# A nanobody against a ChrR-like cupin protein

The target is a ChrR-like cupin domain-containing protein from unclassified Candidatus Rokubacteria.

Target sequence: MTAPPVSLYVDPASRAWVERRPGVHWKTLWEEGDRRAVLIRYDAGAVIPRHRHLGDEQIWVLEGAVSDDTGVCRAGAYARRPPGCVHTVTSKDGALVVALMSGSTEPC

Starting nanobody, numbered sequentially along the chain: EVQLVESGGGLVQPGRSLTLSCAASGFTFSDISRGWYRQAPGKQRELVAAINDVKILYADSVKGRFTISRDNAKNSIYLQMNSLRPEDTALYYCAAGFDIYFPAYWGQGTQVTVSS

All structures and outcomes described here are computed predictions, and none has been measured.

## The CDR2 and CDR3 loops

If K55M+F98N+F102Y is introduced into the starting binder, predicted binding weakens. These edits remove a positive charge from CDR2 and, in CDR3, exchange one phenyl ring for a small amide and add a hydroxyl to another. Neither binder can be placed reliably on the target, so contacts cannot explain the result. The starting sequence remains the template, the best design so far and the one on which each variant is built.

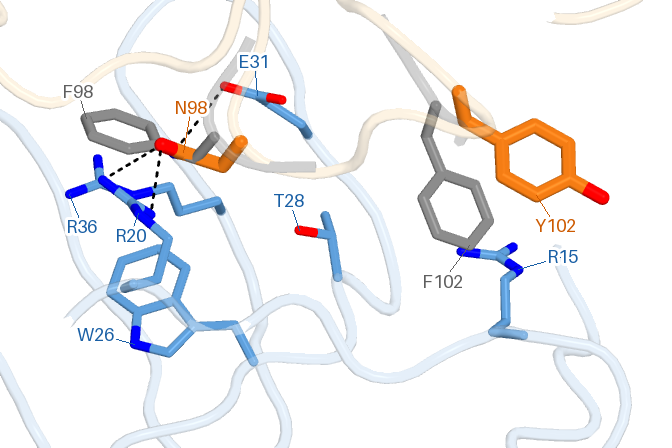
F98N+F102Y near target R20, W26, E31 and R36, with the old binder laid onto the new pose, old side chains in gray, new ones in orange and target residues in blue. Dashes in these pictures mark polar contacts in a single prediction; the text goes by what most predictions agree on, which may be fewer bonds.

The binder is changed by P103Y, and what follows is a predicted impairment. Tyrosine frees the CDR3 backbone from the constraint of proline and adds a large ring. The binding mode is still uncertain, leaving no structural explanation, and the edit is dropped.

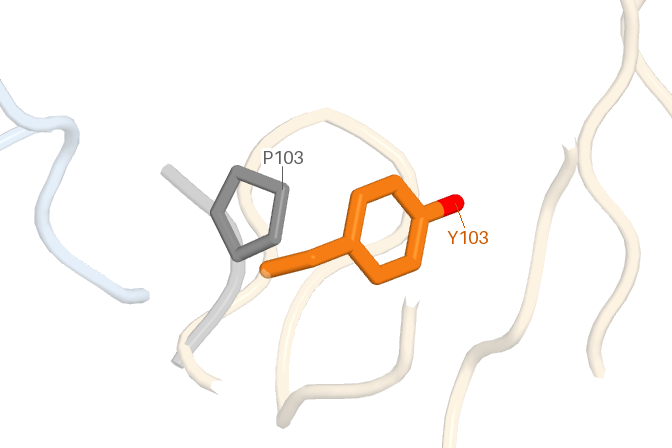
P103Y, with the old binder laid onto the new pose and no target residue near enough to draw.

When introduced into the template, L57M+Y101E+F102W impairs modelled binding. CDR2 receives a more flexible hydrophobic side chain, while CDR3 gains an acid and a larger ring. Again no dependable complex emerges, and the loss cannot be assigned to any one edit. None is kept.

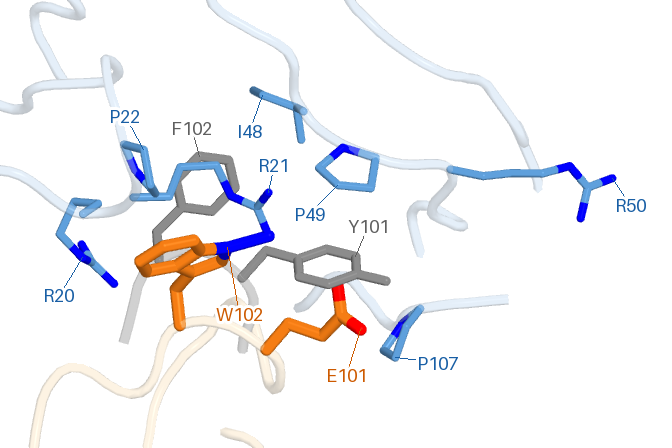
Y101E+F102W near target R20, R21, I48, R50 and P107.

If Y101V is introduced, predicted binding improves greatly. The binder now adopts a defined position on the target. In CDR3, the backbone of V101 hydrogen-bonds to target R21, and the residue rests against target H51, T105, E106 and P107. A compact, nonpolar side chain probably lets the loop settle where tyrosine is too bulky. This variant becomes the template.

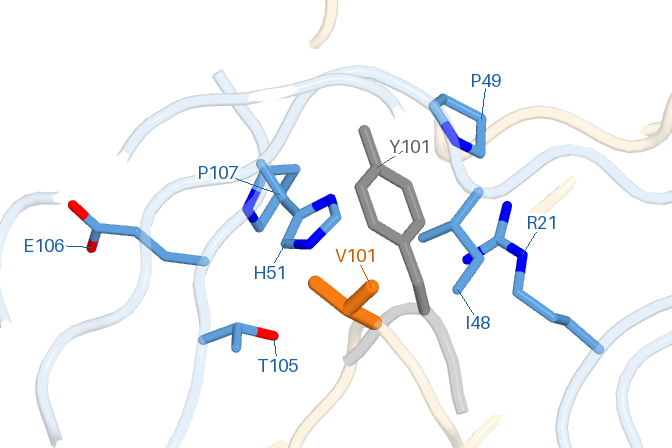
Y101V among target R21, H51, T105, E106 and P107.

## Around target R36 and the C-terminal segment

The binder is changed by F98W, and the expected consequence is weaker binding. In the template, F98 of CDR3 lies against target D34, R36, G103 and S104, whereas W98 holds no persistent contact with the target. The larger indole apparently fails to find a seat in this version of the binder, and the template keeps phenylalanine.

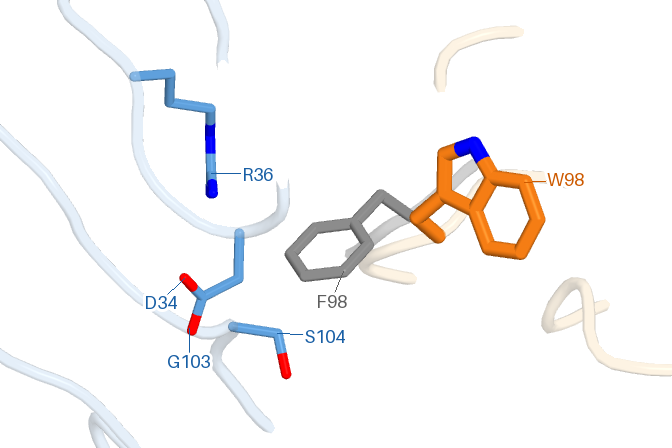
F98W beside target D34, R36, G103 and S104.

When introduced into the template, L57Y improves predicted binding. Leucine at this CDR2 position touches only target P107, while tyrosine also reaches the terminal C108. Aromatic rings stack well against proline, which may account for the gain together with the longer reach. Elsewhere, binder F102 picks up target V24, binder K55 moves near the like-charged target R52, and binder W106 loses a hydrogen bond to the backbone of target R20. The edit is carried forward.

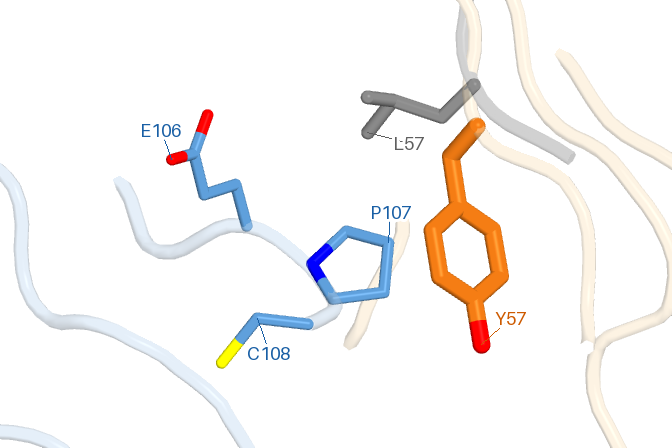
L57Y beside target E106, P107 and C108.

If K55R+F98W+F102L is introduced, modelled binding improves. In CDR2, R55 preserves the lysine's salt bridge to target E106 and now lies against target R52. In CDR3, L102 keeps the backbone hydrogen bond to target R20 and the packing against target R20, R21, V24 and W26, giving up target I48. Binder W98 leaves target G103 and S104 but stays against D34 and R36, and it forms hydrogen bonds to target E31 and to the backbones of target G33 and T105. Among other shifts, binder N52 gains a hydrogen bond to target E106 and binder D99 meets target W26.

F98W alone is unfavorable in the earlier template, so its fit seems to depend on the rest of the binder, which now also includes Y57. No single edit can be credited, and all three enter the template.

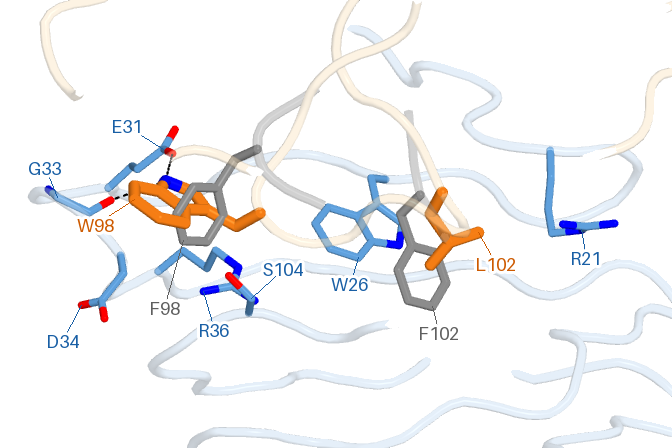
F98W+F102L with target R21, W26, E31, G33, D34 and R36.

## Charged contacts at target R36 and E106

The binder is changed by D99W, and a large predicted impairment follows. In the template, D99 of CDR3 forms a salt bridge with target R36, hydrogen-bonds to target T105 and touches target W26. Tryptophan spreads across target W26, I48, H51, H53, E57, M101 and T105 but makes neither polar interaction, and neighboring binder W98 loses its hydrogen bond to target E31. The broader packing appears to be a poor exchange for these polar contacts, and D99 stays.

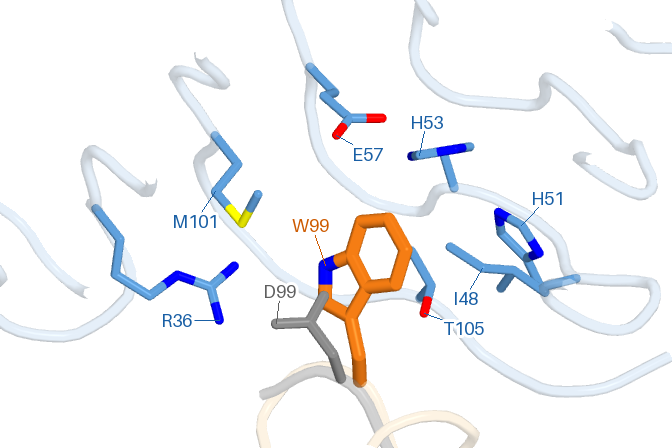
D99W among target R36, I48, H51, H53, E57, M101 and T105.

When introduced at the same position, D99T greatly impairs predicted binding. Threonine is close to aspartate in size and still hydrogen-bonds to target R36, but it cannot form a salt bridge. Its contacts with target W26 and T105 disappear, as does the bond from binder W98 to target E31. Since even a small polar replacement fares badly, the carboxylate itself probably matters. The template is unchanged.

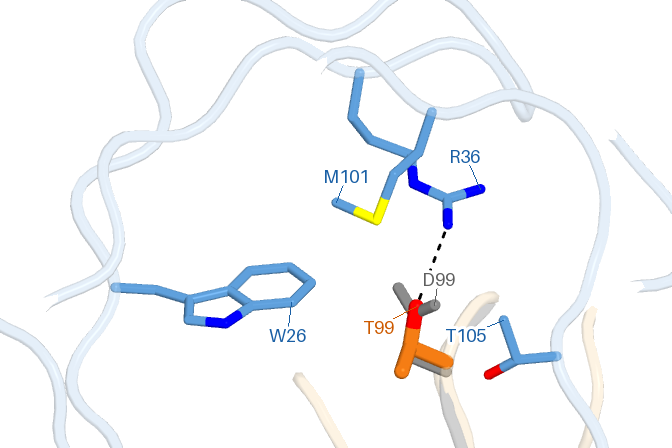
D99T near target W26, R36, M101 and T105.

If R55Y is introduced, binding is expected to stay about the same. Arginine at this CDR2 position pairs with target E106 but also sits near the positive target R52. Tyrosine gives up both the attraction and the repulsion and lies against target L54, E106 and P107, while binder N52 switches its hydrogen bond from target E106 to S104. The gains and losses plausibly cancel, and the template retains R55.

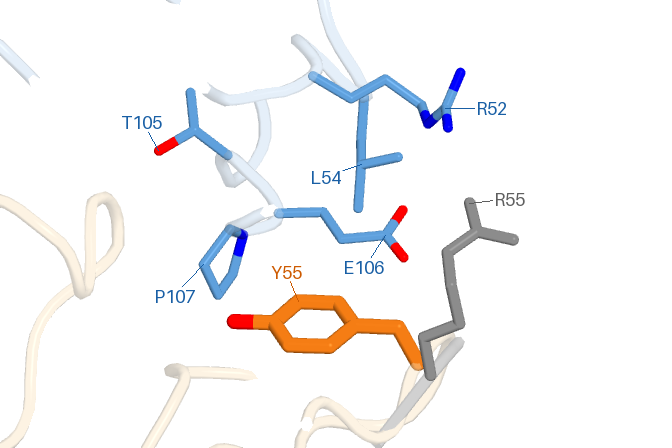
R55Y beside target R52, L54, E106 and P107.

The binder is changed by W98R, and the computed result is impairment. Arginine keeps the hydrogen bonds to the backbones of target G33 and T105, but it loses the one to target E31 and brings a positive charge close to target R36. Although target E31 and D34 make this patch look inviting for a cation, the adjacent R36 probably makes a neutral ring the better match. W98 is retained.

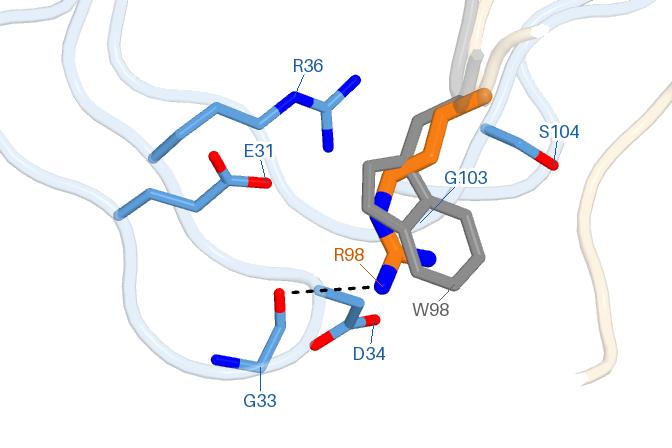
W98R near target E31, G33, D34, R36 and S104.

## The strands bearing target R20, W26 and P107

When introduced into the template, L102W impairs predicted binding. Tryptophan preserves the backbone hydrogen bond to target R20 and the packing against target R20, R21 and W26, and it trades target V24 for I48, H51 and T105. Binder I100 also gains a backbone hydrogen bond with target T105. These contacts do not explain the loss, though the large ring may be awkward to accommodate. Leucine stays.

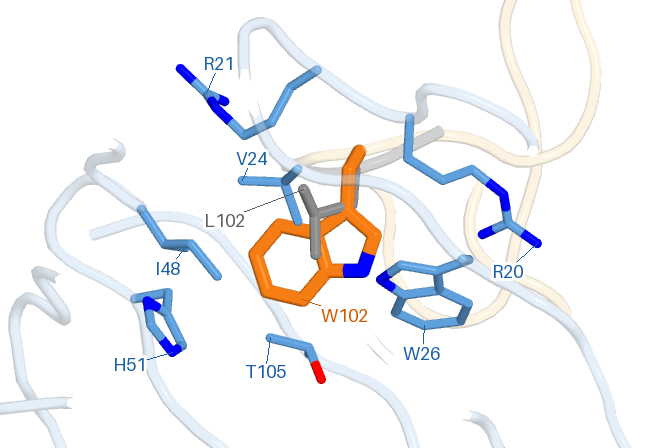
L102W among target R20, R21, V24, W26, I48 and H51.

If S33L is introduced, modelled binding weakens. This CDR1 serine hydrogen-bonds to target S104, whereas leucine can only lean against target S104 and E106. In CDR2, V54 loses its packing against target L54, and R55 its packing against target E106. A bulky nonpolar group seems both to forfeit a polar contact and to disturb the adjacent loop, and the edit is discarded.

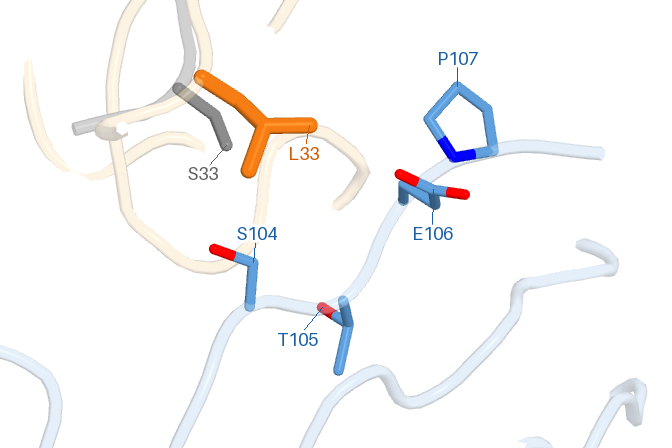
S33L beside target S104, T105, E106 and P107.

The binder is changed by Y57W+P103G+A104V, and what follows is weaker predicted binding. In CDR2, W57 holds target P107 but no longer reaches C108. In CDR3, G103 only grazes the target, as the proline does, while V104 gains backbone hydrogen bonding to target R20. Binder W98 also loses its bond to target E31. The lost contacts or the flexibility of glycine could be responsible, but the edits cannot be separated, and none is kept.

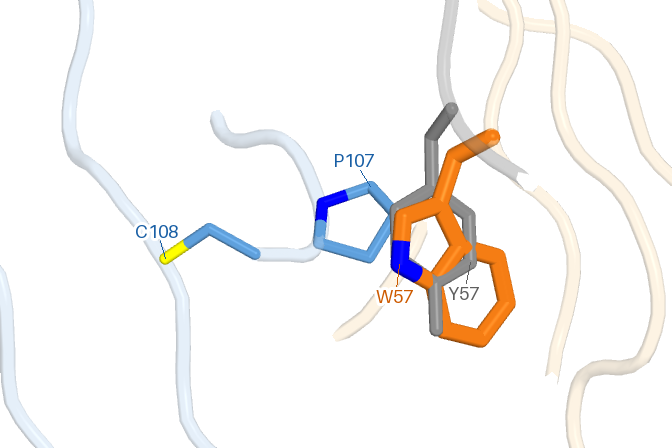
Y57W beside target P107 and C108.

When introduced into the template, L102V has essentially no effect on predicted binding. Valine keeps the backbone hydrogen bond to target R20 and still meets target R20, R21 and W26, losing only V24. That contact therefore looks dispensable, which suggests that the cost of L102W lies in its bulk or shape. The template keeps L102.

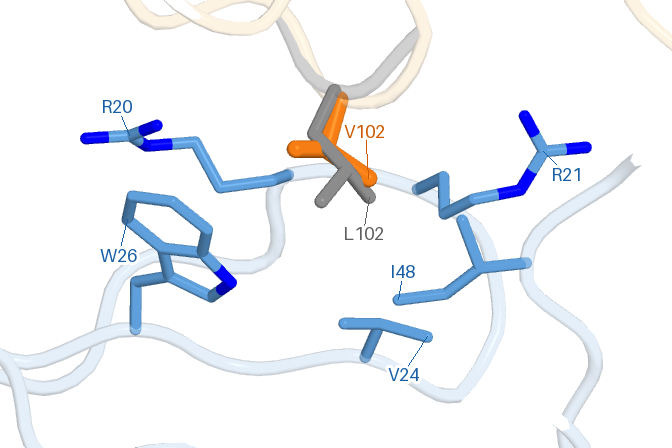
L102V near target R20, R21, V24, W26 and I48.

## Target C108, R36 and their neighbors

If Y57F is introduced, computed binding stays about the same. Phenylalanine covers target P107 and C108 just as tyrosine does. Because the edit removes only the hydroxyl, the ring appears to supply the useful interaction at this CDR2 position. Y57 remains in the template.

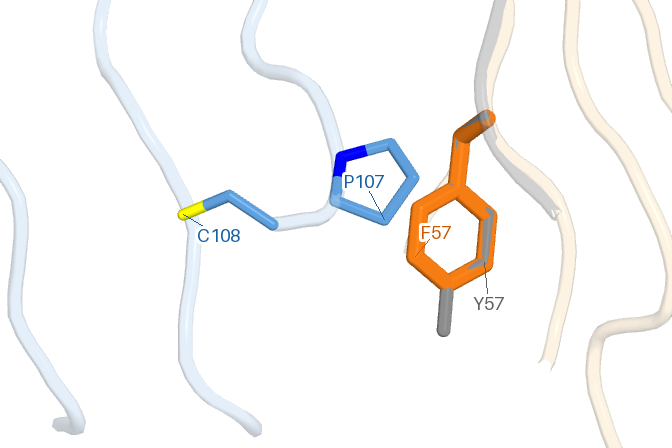
Y57F beside target P107 and C108.

The binder is changed by D99F, and the predicted impairment is large. The ring lies against target W26, I48, H51 and T105, but the salt bridge to target R36 and the hydrogen bond to target T105 are gone. As with tryptophan and threonine here, binder W98 also lets go of target E31. Aspartate may thus both anchor CDR3 and position its neighbor, and it is retained.

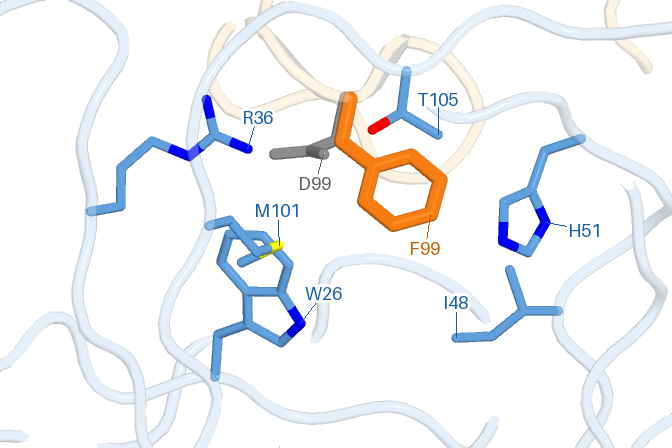
D99F among target W26, R36, I48, H51 and T105.

When introduced into the template, Y57R impairs modelled binding. Arginine still touches target P107, but it loses C108 and approaches the like-charged target R52. Binder R55 no longer lies against target R52, nor binder I100 against target P107. Repulsion and the loss of the aromatic face are both likely contributors, and the edit is not kept.

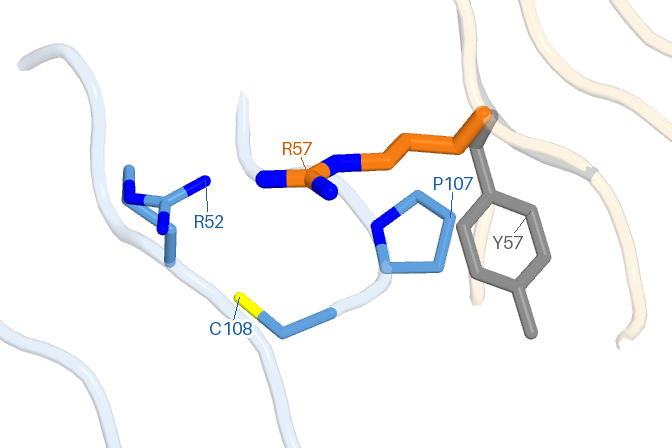
Y57R near target R52, P107 and C108.

## The interface as a whole

The best design overall carries K55R+L57Y+F98W+Y101V+F102L. It has a confidently modelled interface and is predicted to bind far better than the starting nanobody.

Final sequence: EVQLVESGGGLVQPGRSLTLSCAASGFTFSDISRGWYRQAPGKQRELVAAINDVRIYYADSVKGRFTISRDNAKNSIYLQMNSLRPEDTALYYCAAGWDIVLPAYWGQGTQVTVSS

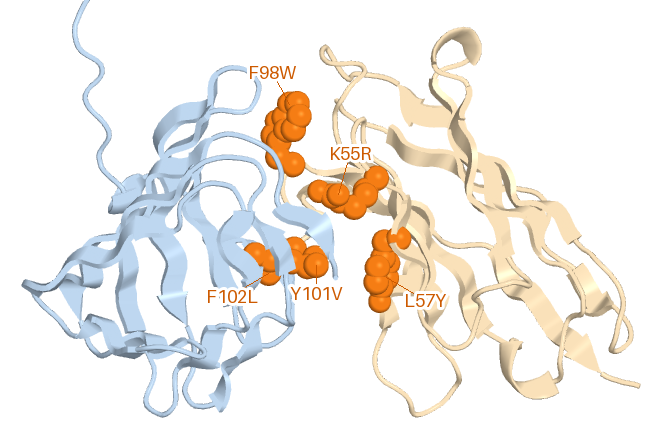
The whole final complex, with the target in pale blue, the binder in pale orange and the side chains that differ from the start as orange spheres.

The predictions favor an interface carried by binder positions 98 to 102 of CDR3. The strongest preferences are for aspartate at 99, paired with target R36 and T105, and for compact valine over tyrosine at 101. Binder position 102 suits a modest aliphatic side chain, leucine or valine, against target R20, R21 and W26. Tryptophan at binder 98 links target E31 and G33 in the final design, although it is unfavorable as a lone edit in an earlier template.

Along the target's C-terminal segment, the predictions favor tyrosine or phenylalanine at binder 57, covering target P107 and C108, and a small polar serine at binder 33, bonded to target S104. Binder position 55 accepts either arginine or tyrosine.

The changes predicted to be worth avoiding are loss of the carboxylate at binder 99, extra bulk such as leucine at 33 or tryptophan at 102, and positive charge at 57 or 98, where target arginines lie close. On this surface, touching more of the target is not enough, and the models favor side chains that preserve the polar contacts around target E31, R36 and T105.